# Substitutions in a minibinder against Streptococcus Cas2

The target is the CRISPR-associated endoribonuclease Cas2 from Streptococcus: MVFFNLDDDEKEFARKKTKFCLVIYDIVSNKRRLKLAKLLEGYGVRVQRSCFELALEKLDFDCLVRELRTFYQAEEGDNIIIYLGHKEERIVFNPYASAELLEDILFF

The starting design is an 88-residue minibinder: SVLLTVQETMNLDGREYVVRADLYKAKPDRQVFLVRFEGKPYIFAAEIVGDEAVVELAQEAPLSEAERRRLMEAAEIVYRIFLRELNQ

Predicted starting complex, target first:
Amino acid sequence: MVFFNLDDDEKEFARKKTKFCLVIYDIVSNKRRLKLAKLLEGYGVRVQRSCFELALEKLDFDCLVRELRTFYQAEEGDNIIIYLGHKEERIVFNPYASAELLEDILFF
Amino acid sequence: SVLLTVQETMNLDGREYVVRADLYKAKPDRQVFLVRFEGKPYIFAAEIVGDEAVVELAQEAPLSEAERRRLMEAAEIVYRIFLRELNQ
């Protein structure tokens, strides 16, 4: 990552290492499911109907876990799973034109 | 560490976007913050120069003109929210 117009102290904050994770959910209530999706859109990218890919530094990840814990209602029959991993270990089949996305496919 | 986090739903060019931002560092006249826009993080620096706020994207980003315009607008909105929160 190349940064512009940041001093050394500021670059230290900007270089924080992120963790890649996948959040998968099955929320019974349609209203609550929409609310969860809106929450997750602030953190990352929806890649399937009920699946988001996230790349978060530790404090954001801890915040996400706390928010999901508050959101979760076991009596509703909800299910939320976070899988930790590495983006480069994905194998992706989809139509796209980006050279970056094509590189991800070619490295499996 | 992150000093403040905001998440806002914004209307940009007639569409709704969910924007999340983390303030990393605040000084009286300069802030460094991360804006998550369409799931991707972007580092910004903002300064108060005289009476004006100057917000700059502090990294390389291969964005179209339209994408950059929307991202810059989002960053300016969250910066104003950060300034409001810091003044409390």
């Amino acid at each position: 990552m190349v940064f512009f117009n940041l001093d050394d102290d500021e670059k230290e904050f900007a270089r924080k290492k992120t963790k890649f994770c996948l959040v998968i959910y099955d929320i019974v209530s349609n209203k609550r499911r929409l609310k969860l999706a809106k929450l997750l859109e602030g953190y990352g990218v929806r890649v399937q109907r009920s699946c988001f890919e996230l790349a978060l530094e530790k404090l954001d990840f801890d915040c996400l876990v706390r928010e999901l814990r508050t959101f979760y209602q076991a009596e509703e029959g909800d299910n939320i799973i976070i899988y930790l991993g590495h983006k480069e270990e994905r194998i992706v089949f989809n139509p796209y034109a980006s050279a970056e996305l094509l590189e991800d496919i070619l490295f499996f | 560490s992150v000093l403040l986090t905001v998440q806002e739903t914004m209307n940009l060019d007639g569409r709704e976007y969910v924007v999340r931002a983390d303030l990393y560092k605040a000084k009286p006249d300069r802030q460094v913050f991360l804006v998550r826009f369409e799931g991707k993080p972007y580092i910004f620096a903002a300064e108060i120069v005289g009476d004006e706020a100057v917000v700059e994207l502090a990294q390389e980003a291969p964005l179209s003109e339209a994408e950059r315009r929307r991202l810059m607008e989002a960053a300016e909105i969250v910066y104003r929210i950060f300034l409001r929160e810091l003044n409390q």

The site on Cas2 includes its N-terminal loop (M1 to D7), a helix bearing acidic D9 and E10 beside hydrophobic F13 and A14, and a patch around G42 and Y43. The target's E57 and D60 add more negative charge. The binder meets this surface with its strands and loops.

Nothing here is measured: all structures and effects on binding are computed predictions. Each variant is built on and compared with the current lead, initially the starting design. From here on, residues are the binder's unless assigned to the target.

## Q7Y

Does Q7Y make a better binder? No, it is predicted to make a worse one. Q7, on the first strand, hydrogen-bonds to the backbone of target K38. With tyrosine, no reliable binding pose emerges, perhaps because the bulky ring cannot reproduce that bond.

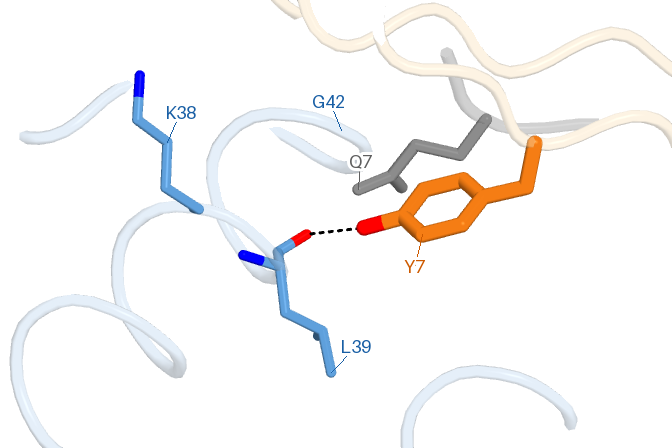
Q7Y, with the old side chain gray, the new one orange, and target K38, L39 and G42 blue. Throughout, dashed lines are the polar contacts of just the one model drawn; the description keeps to bonds found in a majority of the models.

## G39E

Does G39E compromise binding? Yes, predicted binding suffers. Loop residue G39 grazes target Y43, G44 and V45, and glutamate leaves the binder's placement uncertain. The loop may need glycine's small size or backbone freedom.

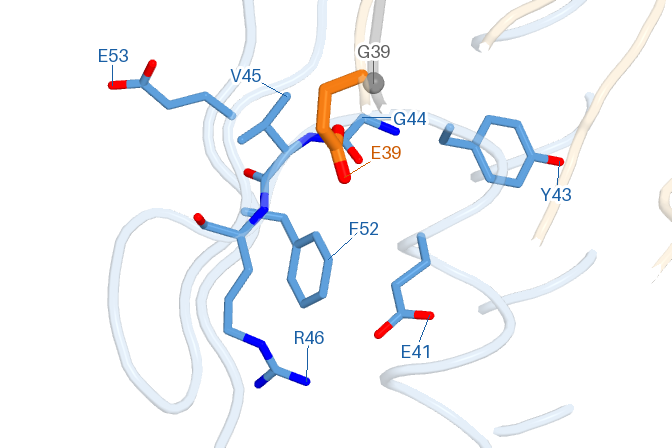
G39E laid onto the earlier design's pose, near target Y43, G44 and V45.

## Y24H + E38R

Would this variant bind less well than the current lead? No, it is expected to bind better. On the second strand, Y24 rests against target F13; histidine keeps that contact and adds packing with target E10 and a hydrogen bond to target D9. In the loop, E38 only brushes target V45, whereas arginine forms salt bridges with target E100 and E103.

Both substitutions plausibly suit the acidic surface, so neither can take sole credit. Although some contacts lapse, including the salt bridge from R36 to target D60, this variant becomes the current lead.

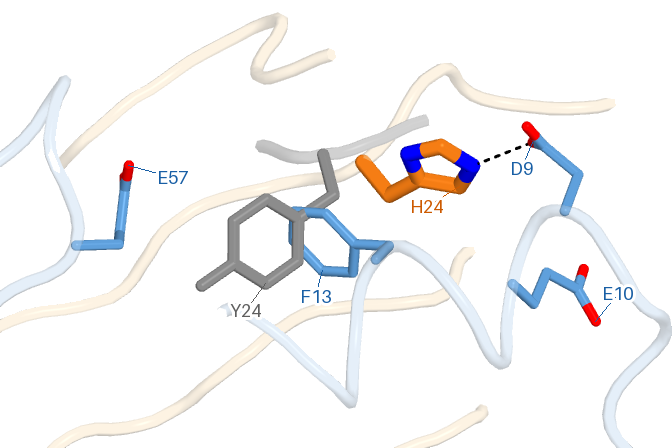
Y24H with target D9, E10, F13 and E57.

## R20Y + Q59W

Is binding impaired by R20Y + Q59W? Yes, severely, according to the prediction. R20, on the second strand, lies against target G42 and Y43 and hydrogen-bonds to the latter, while loop residue Q59 contacts target F3. The variant has no convincing bound arrangement, and either aromatic replacement could be responsible.

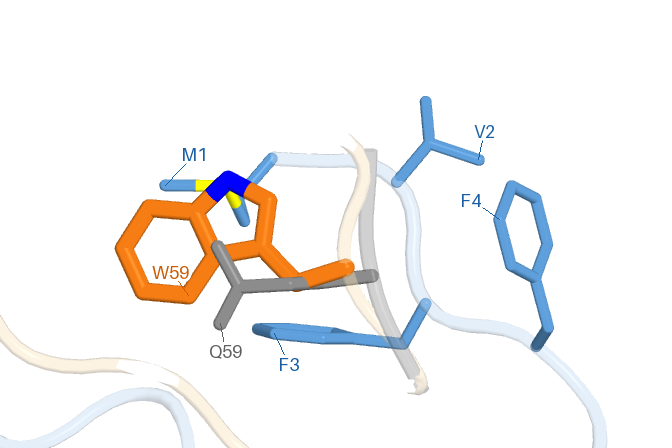
Q59W laid onto the earlier design's pose, beside target M1 to F4.

## L23G + R38N

Does this variant bind more tightly or more loosely than the current lead? Far more loosely, the model predicts, with no dependable pose. L23 hardly meets target F13, but glycine could destabilize the second strand. Asparagine, meanwhile, lacks the charge that pairs R38 with target E100 and E103. The two effects cannot be separated.

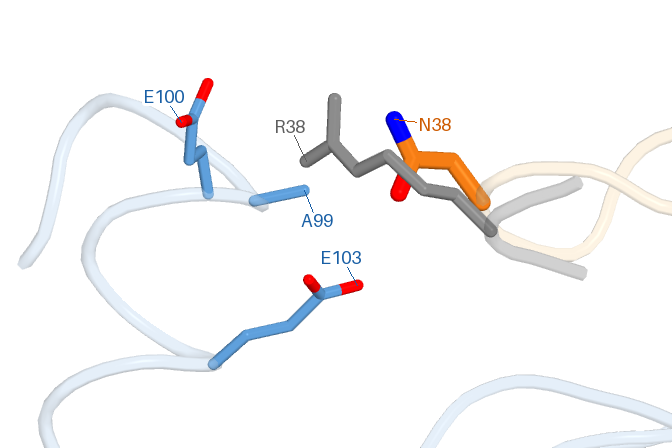
R38N laid onto the earlier design's pose, near target A99, E100 and E103.

## R20M

Does R20M improve the binder? No, predicted binding is much worse, and the complex becomes uncertain. Methionine is long and flexible like arginine but lacks its charged hydrogen-bond donors, suggesting that packing against target G42 and Y43 is not enough.

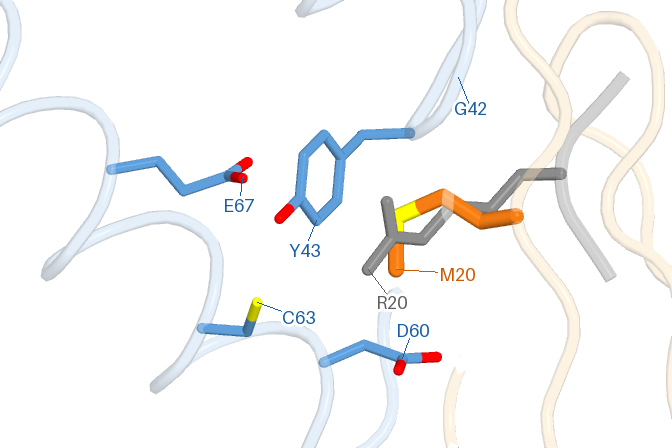
R20M with target G42, Y43, D60 and E67.

## R20Y

Does R20Y alone compromise binding? Yes, heavily, in the model, which cannot place the binder reliably. Tyrosine can donate a hydrogen bond, but its rigid, neutral ring seems a poor substitute for arginine beside target Y43. This substitution suffices for a large loss, leaving the effect of Q59W unknown.

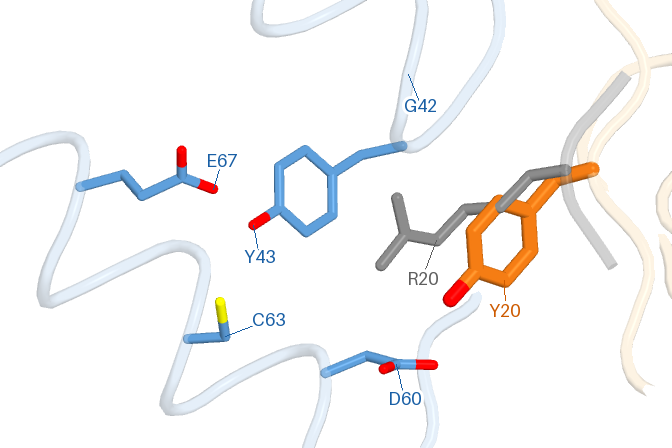
R20Y with target G42, Y43, D60 and E67.

## E60F

Would the E60F variant bind less well? No, about as well, by prediction. Loop residue E60 shares a backbone hydrogen bond with target V2 and lies against target V2 and F4. Phenylalanine holds no lasting contact, so those interactions appear dispensable. The current lead keeps E60.

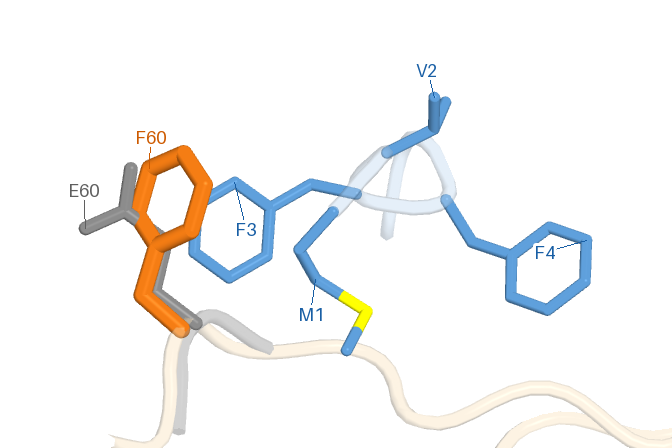
E60F with target M1 to F4.

## E16D

Is binding impaired by E16D? No, predicted binding is preserved. The shorter aspartate loses the second-strand salt bridge to target K38, which apparently contributes little. The substitution is not carried forward.

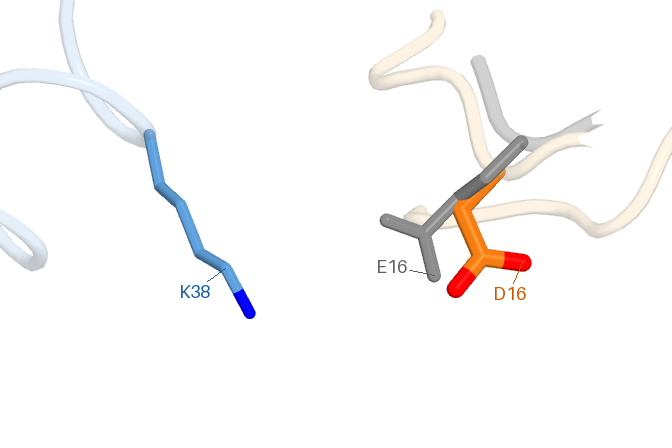
E16D with target K38.

## R30S + I43L

Does this pair tighten or loosen binding? It is predicted to loosen it greatly. R30, on the third strand, hydrogen-bonds to the backbone of target N5 and pairs with target E10. I43, on the fourth, nestles among target F3, L6, F13 and A14. With a polar and a hydrophobic anchor both altered, no credible pose remains, and the pair alone cannot show which matters more.

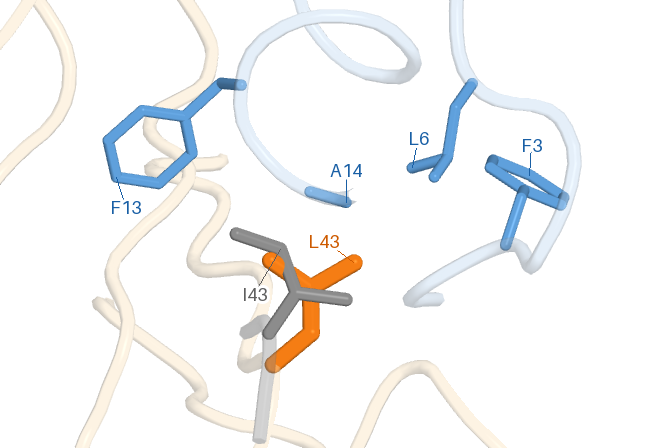
I43L from the paired variant, with target F3, L6, F13 and A14.

## A58G

Does A58G make a better binder? No, the model indicates a worse one. Loop residue A58 makes a backbone hydrogen bond with target F4 and touches target L6; glycine merely skims target M1, V2 and F4. I43 and Q59 also lose target F3, although A45 gains target F4. Removing the methyl group probably loosens the loop's hold on the target's N-terminus.

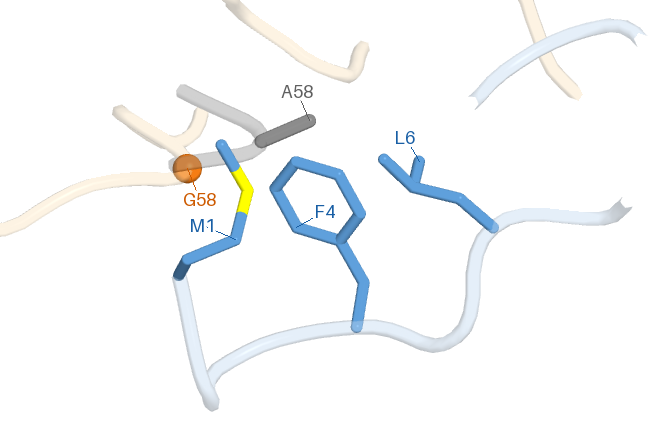
A58G with target M1, F4 and L6.

## R20N

Does R20N compromise binding? Yes, the computed loss is large, and the pose is unresolved. Asparagine is polar but short and neutral. Together with methionine and tyrosine, it suggests that the patch at target G42 and Y43, with acidic residues nearby, needs arginine's combination of reach, charge and hydrogen bonding.

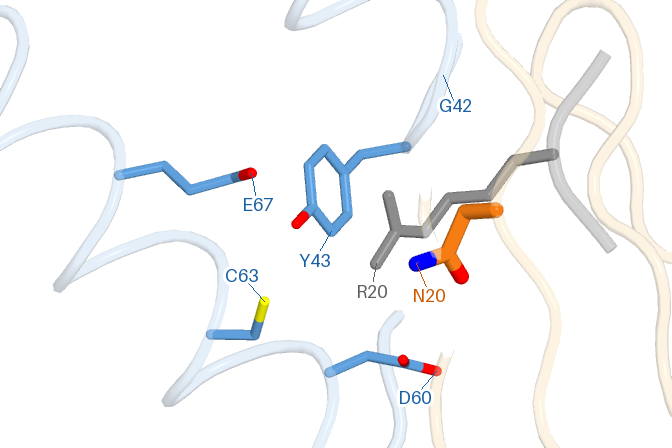
R20N with target G42, Y43, D60 and E67.

## R36W

Would the R36W variant bind less well than the current lead? Yes, it is expected to. R36, on the third strand, leans on target Y43 and hydrogen-bonds to the backbone of target A55. Tryptophan only grazes target T18 and A55, and R20 loses its hold on target G42 and Y43. Despite new contacts elsewhere, the large ring seems to disrupt this patch.

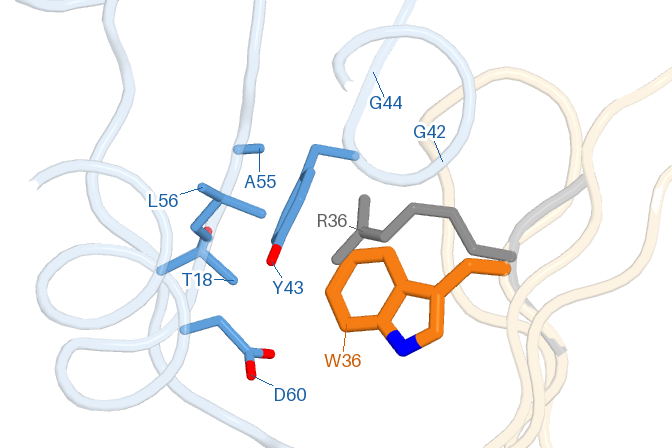
R36W with target T18, G42, Y43 and A55.

## A45D

Is binding impaired by A45D? Yes, predicted binding falls sharply, with no trustworthy pose. A45, on the fourth strand, lightly touches target L6. Aspartate would probably put a charge against that hydrophobic residue and near acidic target E10.

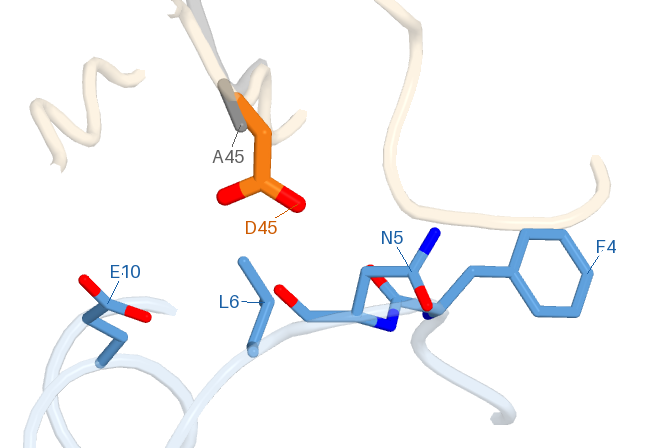
A45D laid onto the earlier design's pose, near target F4, N5, L6 and E10.

## I43L

Does the variant with I43L alone bind more tightly or more loosely? More loosely, in the prediction. Leucine keeps target F13 and A14 but loses target F3 and L6, and A58 loses its backbone bond to target F4. Isoleucine's branching apparently helps seat the target's N-terminal loop. The loss is milder than with R30S + I43L, implying that R30S contributes there.

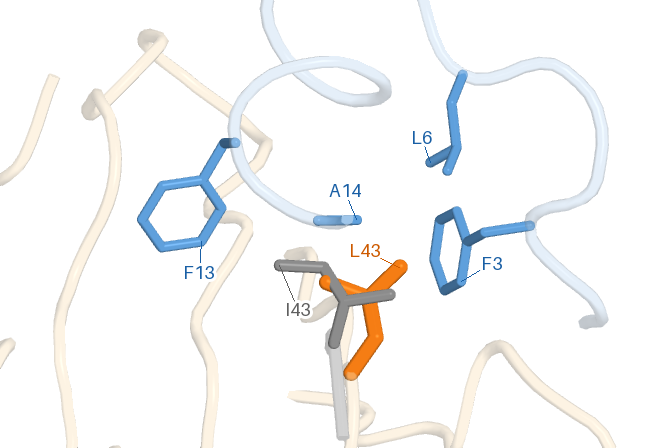
I43L with target F3, L6, F13 and A14.

## D22H

Does D22H make a better binder? Yes, it is predicted to make a far better one. D22, on the second strand, forms a salt bridge with target K16 but sits close to the like charge of target D60. Histidine gives up the bridge and instead packs against and hydrogen-bonds to target D60. Replacing repulsion with attraction likely explains the gain, and R36 also picks up a salt bridge with target E57. D22H joins the current lead.

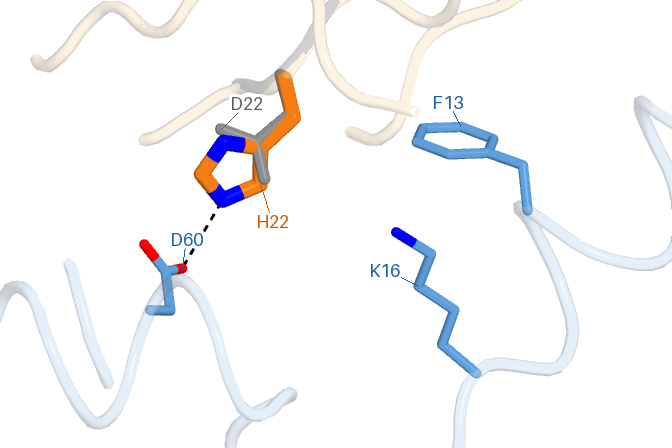
D22H with target F13, K16 and D60.

## R30N

Does R30N compromise binding? Yes, modelled binding weakens. Asparagine keeps neither the bond to target N5 nor the salt bridge to target E10, and V32 slips away from target L6. As with serine, the missing length and charge are the likely cause.

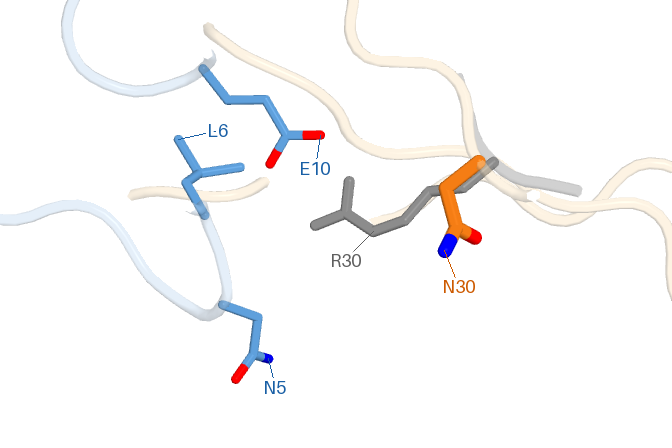
R30N with target N5, L6 and E10.

## R70K

Would the R70K variant bind less well? No, it is expected to bind about as well. R70, in the helix, has no persistent target contact. Lysine forms a salt bridge with target E100, perhaps too exposed to water to add much. The current lead keeps R70.

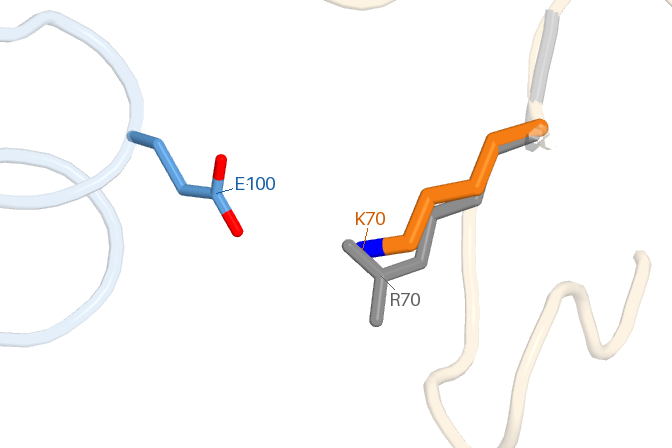
R70K with target E100.

## L83D

Is binding impaired by L83D? Not at all; predicted binding is enhanced. Neither side chain at this helix position steadily touches the target, so direct contacts do not explain the gain. Elsewhere, K25 gains salt bridges with target D7 and D9, while K27 loses its own with target D7 and E10. L83D is carried forward.

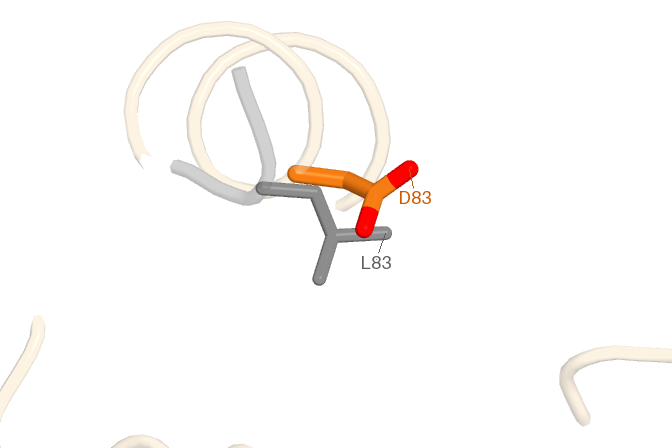
L83D, with no target residue close enough to be drawn.

## The resulting design

The best design carries D22H + Y24H + E38R + L83D and is predicted to bind far better than the start, with a confidently modelled interface: SVLLTVQETMNLDGREYVVRAHLHKAKPDRQVFLVRFRGKPYIFAAEIVGDEAVVELAQEAPLSEAERRRLMEAAEIVYRIFDRELNQ

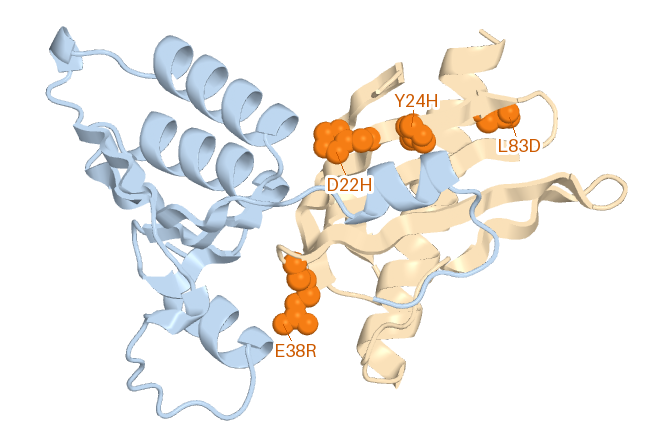
The final complex, with the target pale blue, the binder pale orange, and side chains that differ from the start as orange spheres.

## What this target wants from a binder

The predictions favor positive charges and hydrogen-bond donors facing this largely acidic site. They favor arginine at 20 and 36 around target Y43, and at 30 beside target N5 and E10; position 20 tolerates none of the replacements tried. Near target D60, they strongly prefer histidine to aspartate at 22. H24 and R38, which reach the target's D9 and its E100 and E103 respectively, are supported only as a pair.

The predictions also favor a close hydrophobic fit, with isoleucine at 43 among target F3, L6, F13 and A14, and alanine at 58 against the target's N-terminal loop. Aspartate is preferred at 83, for no evident direct reason.

They argue against acidic side chains at the small residues G39 and A45, bulky aromatics at 7, 20 and 36, and glycine at 58. Gaining or losing an isolated salt bridge, as at 70 or 16, makes little predicted difference.